How does a binder grip a surface that mixes acidic side chains, which are costly to strip of water, with nonpolar patches and exposed backbone? That is the problem at this site on a HAD domain-containing protein from Microbacterium.

Target sequence: MSTPTITTRQRVLVVLDVDGTISPIPPRDGSGEPVWATPVAEPVLAALHELVSRPGVMLGWVTSWAPGMLQWLVRERLGGRLDGPYLPDEDDWDRGWRARSIVETVADTGVDTVVWIDDMAVRSTLMRGLGRAGLEPAVLVIRPDMYIGVTLQQARHAARFIDAVR

Starting nanobody: QVQLQESGGGLVQAGGSLRLSCAASGNLLIYKRVGWYRQAPGKEREFVASISVFGSTYYADSVKGRFTISRDNAKNTVYLQMNSLKPEDTAVYYCAVSLSFSPDRESKYGYWGQGTQVTVSS

The predicted pose of the binder on its target:
């Protein structure tokens, strides 16, 4: 009894942040003003878009940006790519809100795998929240450098992780 | 700012069916749940059904097996299919959206439609 191919049963949640992840925090220019909302390079965006477009993969955003600002970013800076739900509860910004948003989403969706890409990610807080909820997805946390954002190597790492848990 | 418009209500004989629609002016993907509530004269508003942005459904015990909530993201619309209707289903039905995954806590639903009347005659 051996069934090596179970490729369509995996349900994956990919979680993205904006600041320091999709839109790195640039140094101030000579005018003293930050250059906001400039996304990572096109090859990275393309790799992330391909990743979240795979069968069985869902995208969610965990960001302190307001939902309307996120919709603006997707439309005006990402070319409509990476369009996905806003996961935070706007009324709940206390400590651990990022991890709580993810735990609630796992509880709602029943995903068996989470990939969290966020310069502010804290794996131990997420694992504790999942444990208290009786949830046991496989978890990968990727923490980009906030001044660089997600790299192509990191996007490829996420893809390899998803392939390995299938 | 989202605006919700219910439609599909009306008068129907007991045992009949109706389908309610909730069309949204704004993108429903920014809300974690869309729910239906109902209020009969002289009674408190009560939860009927809700569906999450990812498709997870929850139903009040009184409607399980008879009502089905669904969503069509391409049409930015949520539906409530009501079968085997009973006189006690008579109420104004309200569509509402929530930024919370809580399936049935009324206080978490922040934006509401105007309601549509459903009347089930015996």
């Amino acid at each position: 009894m051996s069934t090596p191919t179970i490729t369509t049963r995996q349900r994956v949640l990919v979680v993205l942040d904006v600041d320091g992840t999709i839109s790195p925090i640039p140094p101030r220019d000579g005018s003293g003003e930050p250059v906001w909302a400039t996304p990572v390079a096109e090859p990275v965006l393309a790799a992330l878009h391909e990743l979240v477009s795979r069968p069985g993969v869902m995208l969610g955003w965990v960001t302190s940006w307001a939902p309307g600002m996120l919709q603006w970013l997707v439309r005006e800076r990402l070319g409509g790519r990476l369009d996905g739900p806003y996961l935070p509860d706007e009324d709940d910004w206390d400590r651990g809100w990022r991890a709580r948003s993810i735990v609630e989403t796992v509880a709602d969706t029943g995903v068996d795998t989470v990939v969290w890409i966020d310069d502010m990610a804290v794996r131990s807080t997420l694992m504790r929240g999942l444990g208290r909820a009786g949830l046991e997805p496989a978890v990968l946390v990727i923490r980009p450098d906030m001044y660089i954002g997600v790299t192509l190597q990191q996007a490829r790492h996420a893809a390899r992780f998803i392939d390995a848990v299938r | 700012q989202v605006q919700l418009q219910e439609s599909g209500g009306g008068l129907v004989q007991a045992g009949g069916s109706l389908r309610l629609s909730c069309a949204a002016s704004g993108n429903l993907l920014i809300y974690k749940r869309v729910g239906w509530y109902r209020q009969a004269p002289g009674k408190e508003r009560e939860f009927v059904a809700s569906i999450s942005v990812f498709g997870s459904t929850y139903y009040a015990d009184s409607v399980k097996g008879r009502f089905t909530i669904s969503r069509d993201n391409a049409k930015n619309t949520v539906y409530l299919q009501m079968n085997s209707l009973k006189p006690e289903d008579t109420a104004v039905y309200y569509c509402a959206v929530s930024l919370s995954f809580s399936p049935d806590r009324e206080s978490k639903y922040g934006y509401w439609g105007q309601g549509t009347q459903v009347t089930v005659s015996s």

Numbering runs sequentially along each chain, not by an antibody scheme. Every structure and every effect on binding described here comes from computation, not experiment.

## Round 1: Arg33

In the binder's CDR1, Arg33 forms a salt bridge with target Asp108. What does Arg33Asn do?

Prediction: It greatly destabilizes the complex, and no reliable pose emerges. Asparagine is short and neutral, so it probably cannot replace the charge pairing.

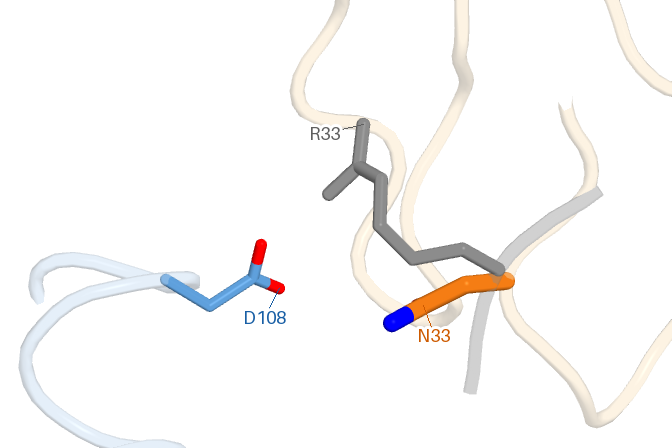
Arg33Asn overlaid on the earlier pose near target Asp108, with the old side chain gray, the new one orange and target residues blue. Throughout, dashed lines are the polar contacts of just the one model drawn; the discussion ignores those that don't recur across predictions.

## Round 2: Phe54

Phe54, in CDR2, rests against target Met58, Pro85, Leu87, Thr105 and Thr109. How does Phe54Ser fare?

Prediction: Binding is much weaker, with the binder's placement uncertain. Serine likely leaves this mostly nonpolar pocket unfilled.

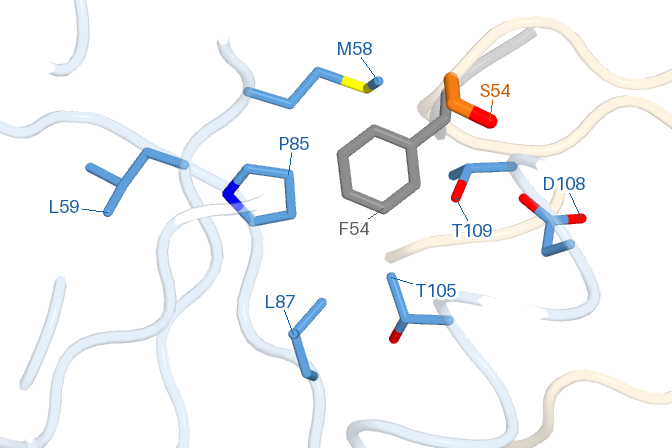
Phe54Ser overlaid on the earlier pose, among target Met58, Pro85, Leu87, Thr105 and Thr109.

## Round 3: Phe101 and Asp104

In CDR3, Phe101 lies against target Glu104, Thr105 and Asp108, while binder Asp104 has no lasting contact. What follows from Phe101Tyr with Asp104Thr?

Prediction: The pair is harmful and yields no dependable pose. The added hydroxyl may fit poorly, or Asp104 may help shape the loop.

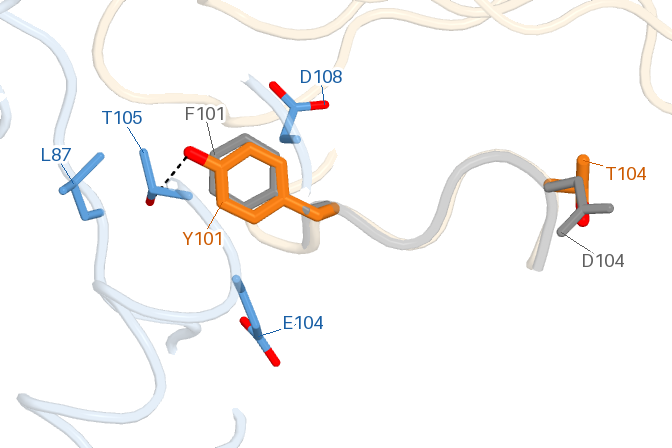
Phe101Tyr and Asp104Thr, with target Leu87, Glu104, Thr105 and Asp108.

## Round 4: Lys32 and Val53

Binder Lys32 touches target Leu87 and Pro88 and hydrogen-bonds to their backbone; Val53 meets target Pro85. What about Lys32Asn plus Val53Tyr?

Prediction: The calculation strongly disfavors them and settles on no pose. Asparagine may fall short of the backbone, tyrosine may crowd the proline, or both.

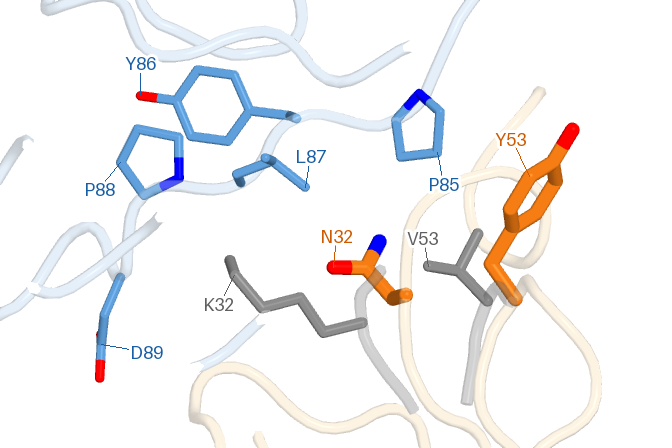
Lys32Asn and Val53Tyr overlaid on the earlier pose, beside target Pro85 through Asp89.

## Round 5: Ile30 and Tyr58

Ile30, in CDR1, leans on target Pro67 and Gln71; binder Tyr58 makes no consistent contact. How do Ile30Ser and Tyr58Asn affect binding?

Prediction: The variant binds far more weakly, in no well-defined position. Lost nonpolar contact with the target helix is plausible, though Tyr58 could matter indirectly.

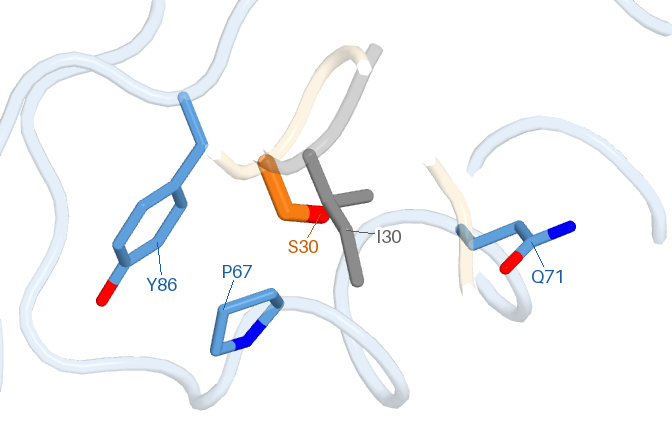
Ile30Ser, with target Pro67, Gln71 and Tyr86.

## Round 6: Phe54 and Phe101

Binder Phe54 occupies the pocket by target Met58, and Phe101 covers the helix around target Thr105. What happens with Phe54Arg and Phe101Asn?

Prediction: The complex is severely destabilized, its geometry unresolved. Two nonpolar contacts presumably suffer at once, and burying arginine's charge would add a cost.

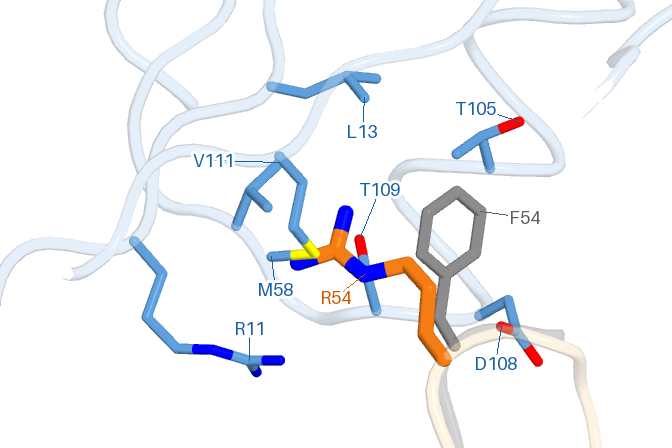
Phe54Arg overlaid on the earlier pose, near target Leu13, Met58, Thr105, Asp108 and Thr109.

## Round 7: Ser52 and Phe54

Binder Ser52 hydrogen-bonds to target Asp108, close to Phe54 in its pocket. What does combining Ser52Glu with Phe54Ser bring?

Prediction: The combination is very harmful, leaving no trustworthy pose. Glutamate could repel Asp108, but Phe54Ser is already damaging alone, so glutamate's share is unknown.

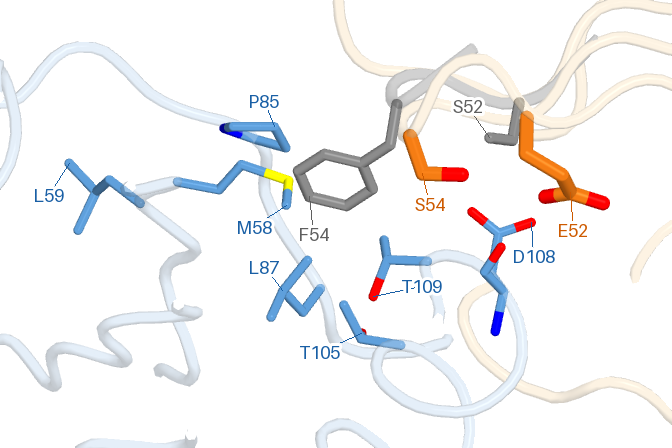
Ser52Glu and Phe54Ser overlaid on the earlier pose, with target Met58, Pro85, Leu87 and Asp108.

## Round 8: Phe54 and Ser56

Beside the pocket-filling Phe54, binder Ser56 hydrogen-bonds to the backbone of target Asp108. How do Phe54Ile and Ser56Gly perform?

Prediction: Binding is far weaker, and the docking is unclear. Isoleucine is nonpolar but lacks a broad ring, while glycine drops the hydroxyl and may loosen CDR2; either could contribute.

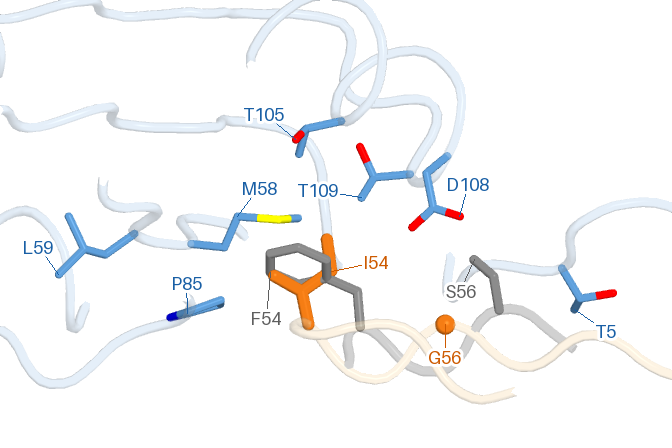
Phe54Ile and Ser56Gly, with target Met58, Pro85, Thr105, Asp108 and Thr109.

## Round 9: Phe54

Binder Phe54 spans the gap from target Pro85 and Leu87 to Thr105 and Thr109. What is the effect of Phe54Asn alone?

Prediction: It is heavily disfavored, with no convincing pose. Like serine, asparagine seems too small and polar for this pocket.

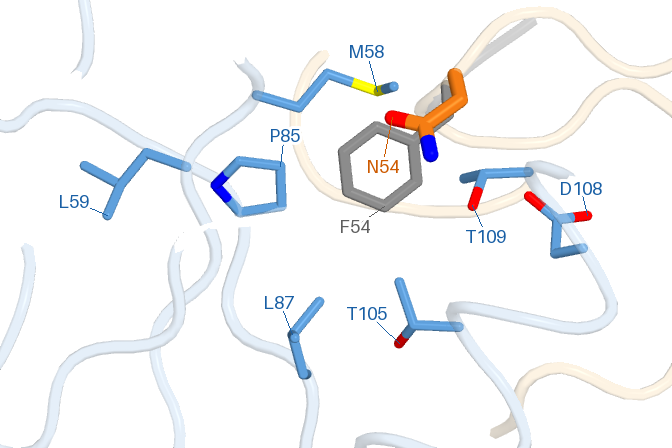
Phe54Asn overlaid on the earlier pose, among target Met58, Pro85, Leu87, Thr105 and Thr109.

## Round 10: Leu99 and Lys108

In CDR3, Leu99 touches target Glu90, while binder Lys108 has no regular partner. What do Leu99Met and Lys108Arg do?

Prediction: They stabilize the complex, and this variant replaces the starting design as the running best. Met99 contacts target Tyr86 as well as Glu90, and Arg108 forms a salt bridge with target Asp89. Binder Leu29 gains contact with Pro85 and a backbone-to-backbone hydrogen bond with Tyr86, while Lys32 loses its bond to Leu87. Arginine's broad charged tip probably suits the acidic loop, although the two mutations share the credit.

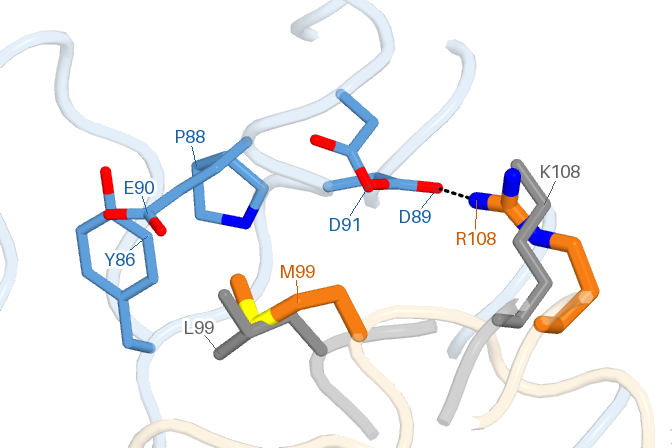
Leu99Met and Lys108Arg, with target Tyr86, Pro88, Asp89, Glu90 and Asp91.

## Round 11: Ser52 and Phe101

In the new running best, Ser52 still bonds to target Asp108, and Phe101 lies on Glu104, Thr105 and Asp108. What comes of Ser52Ala with Phe101Arg?

Prediction: This design binds much more weakly. Ala52 has no stable contact, while Arg101 makes a salt bridge with target Glu104 and a backbone hydrogen bond to Asp89. Binder Met99 reaches target Pro67, and Lys32 shifts toward Asp89, trading backbone bonds with Tyr86 and Pro88 for one with Leu87. The new charge pair apparently cannot repay the lost ring and hydroxyl.

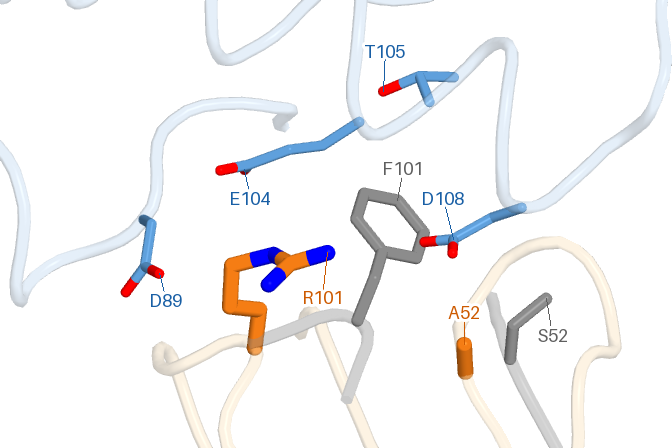
Ser52Ala and Phe101Arg, with target Asp89, Glu104, Thr105 and Asp108.

## Round 12: Asn27 and Phe54

Asn27, in CDR1, touches target Gln71, and Phe54 sits in the Met58 pocket. How do Asn27Gln and Phe54Leu compare with the running best?

Prediction: They are very harmful, and the pose is in doubt. Leucine, like isoleucine, may fill the pocket less well than a flat ring, but the longer glutamine could also be responsible.

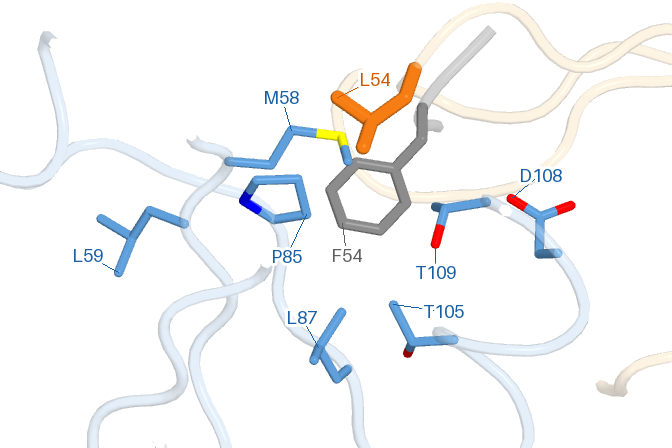
Phe54Leu overlaid on the earlier pose, among target Met58, Pro85, Leu87, Thr105 and Thr109.

## Round 13: Arg33 and Met99

Binder Arg33 pairs with target Asp108, and Met99 lies against Tyr86 and Glu90. What results from Arg33His and Met99Phe?

Prediction: The complex is strongly destabilized and cannot be placed reliably. Histidine, shorter and mostly neutral, likely loses the salt bridge as asparagine would; the rigid phenylalanine's part is not isolated.

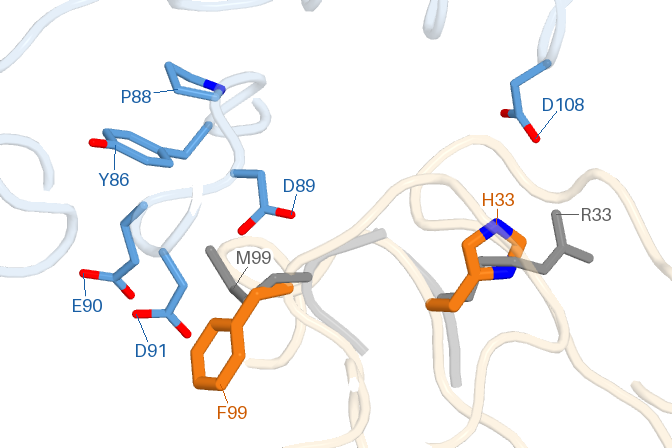
Arg33His and Met99Phe, with target Tyr86, Glu90 and Asp108.

## Round 14: Leu29 and Phe101

Binder Leu29 touches target Pro85 and bonds to Tyr86 through its backbone, while Phe101 covers Glu104, Thr105 and Asp108. What about Leu29Ile with Phe101Leu?

Prediction: Binding is weaker. Ile29 holds no steady contact, and Leu101 keeps Glu104 and Asp108 but misses Thr105. Branching near the backbone may disturb CDR1, and leucine probably covers less of the helix.

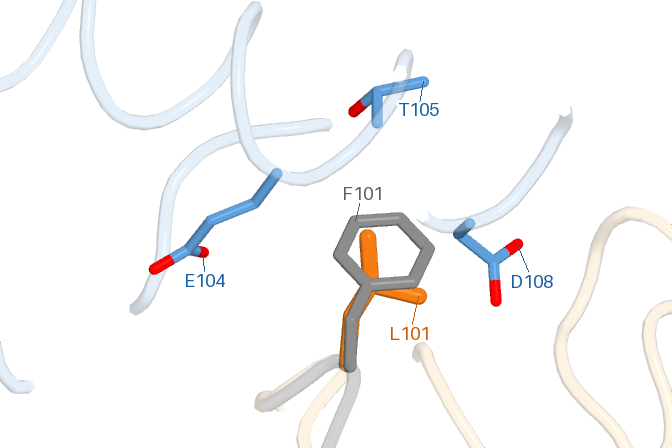
Phe101Leu, with target Glu104, Thr105 and Asp108.

## Round 15: Phe101 and Arg108

Binder Phe101 rests on the helix around target Thr105, and Arg108 pairs with target Asp89. How do Phe101Thr and Arg108Tyr fare?

Prediction: The calculation sharply disfavors them and finds no secure pose. Losing both a broad ring and a positive charge probably loosens CDR3's hold.

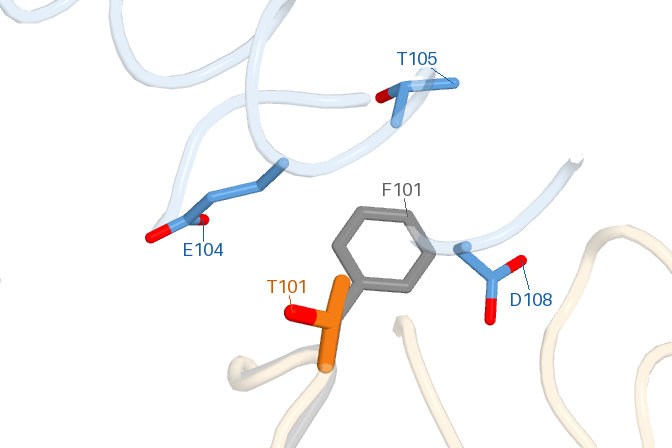
Phe101Thr overlaid on the earlier pose, with target Glu104, Thr105 and Asp108.

## Round 16: Met99

Binder Met99 contacts target Tyr86 and Glu90. What does Met99Arg do?

Prediction: The variant binds more tightly and becomes the running best. Arg99 gives up Tyr86 but stays against Glu90 and adds a salt bridge to it; binder Asn27 also gains a hydrogen bond to target Gln71. Arginine likely retains the long side-chain contact of leucine and methionine while complementing the acid.

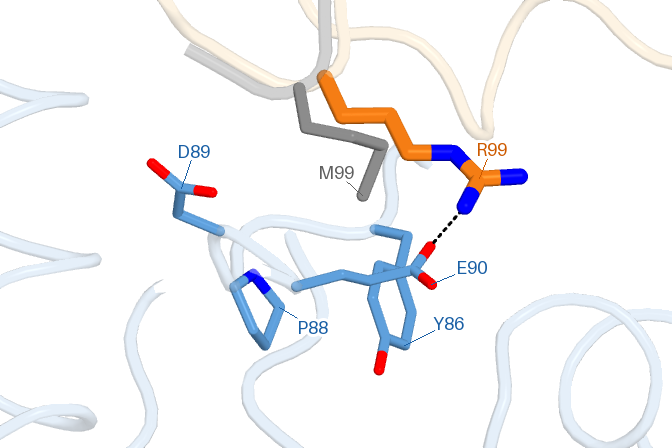
Met99Arg, with target Tyr86, Pro88, Asp89 and Glu90.

## What the target wants

The best design overall carries Leu99Arg and Lys108Arg: QVQLQESGGGLVQAGGSLRLSCAASGNLLIYKRVGWYRQAPGKEREFVASISVFGSTYYADSVKGRFTISRDNAKNTVYLQMNSLKPEDTAVYYCAVSRSFSPDRESRYGYWGQGTQVTVSS

Its predicted binding is much stronger than the starting design's, with moderate confidence in the modelled interface.

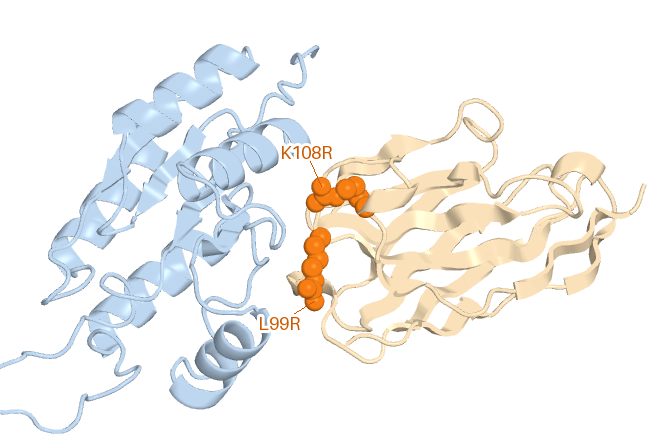
The whole final complex, target pale blue and binder pale orange, with side chains that differ from the start as orange spheres.

The predictions favor positive charge facing the target's acids: binder Arg33 at Asp108, Arg99 at Glu90, and Arg108 at Asp89 and Asp91. They also favor phenylalanine at binder position 54, in the nonpolar pocket, and at 101, against the helix, although 101 changes only in paired mutations.

With the same caveat, they favor keeping the binder's Ser52 and Ser56 hydroxyls at target Asp108, Lys32 at the Tyr86 and Pro88 backbone, Asn27 at Gln71, and nonpolar Leu29, Ile30 and Val53 against Pro85 or Pro67.

The calculations argue against small polar residues at binder position 54, short neutral ones at 33, and adding a salt bridge at the expense of existing packing and hydrogen bonds.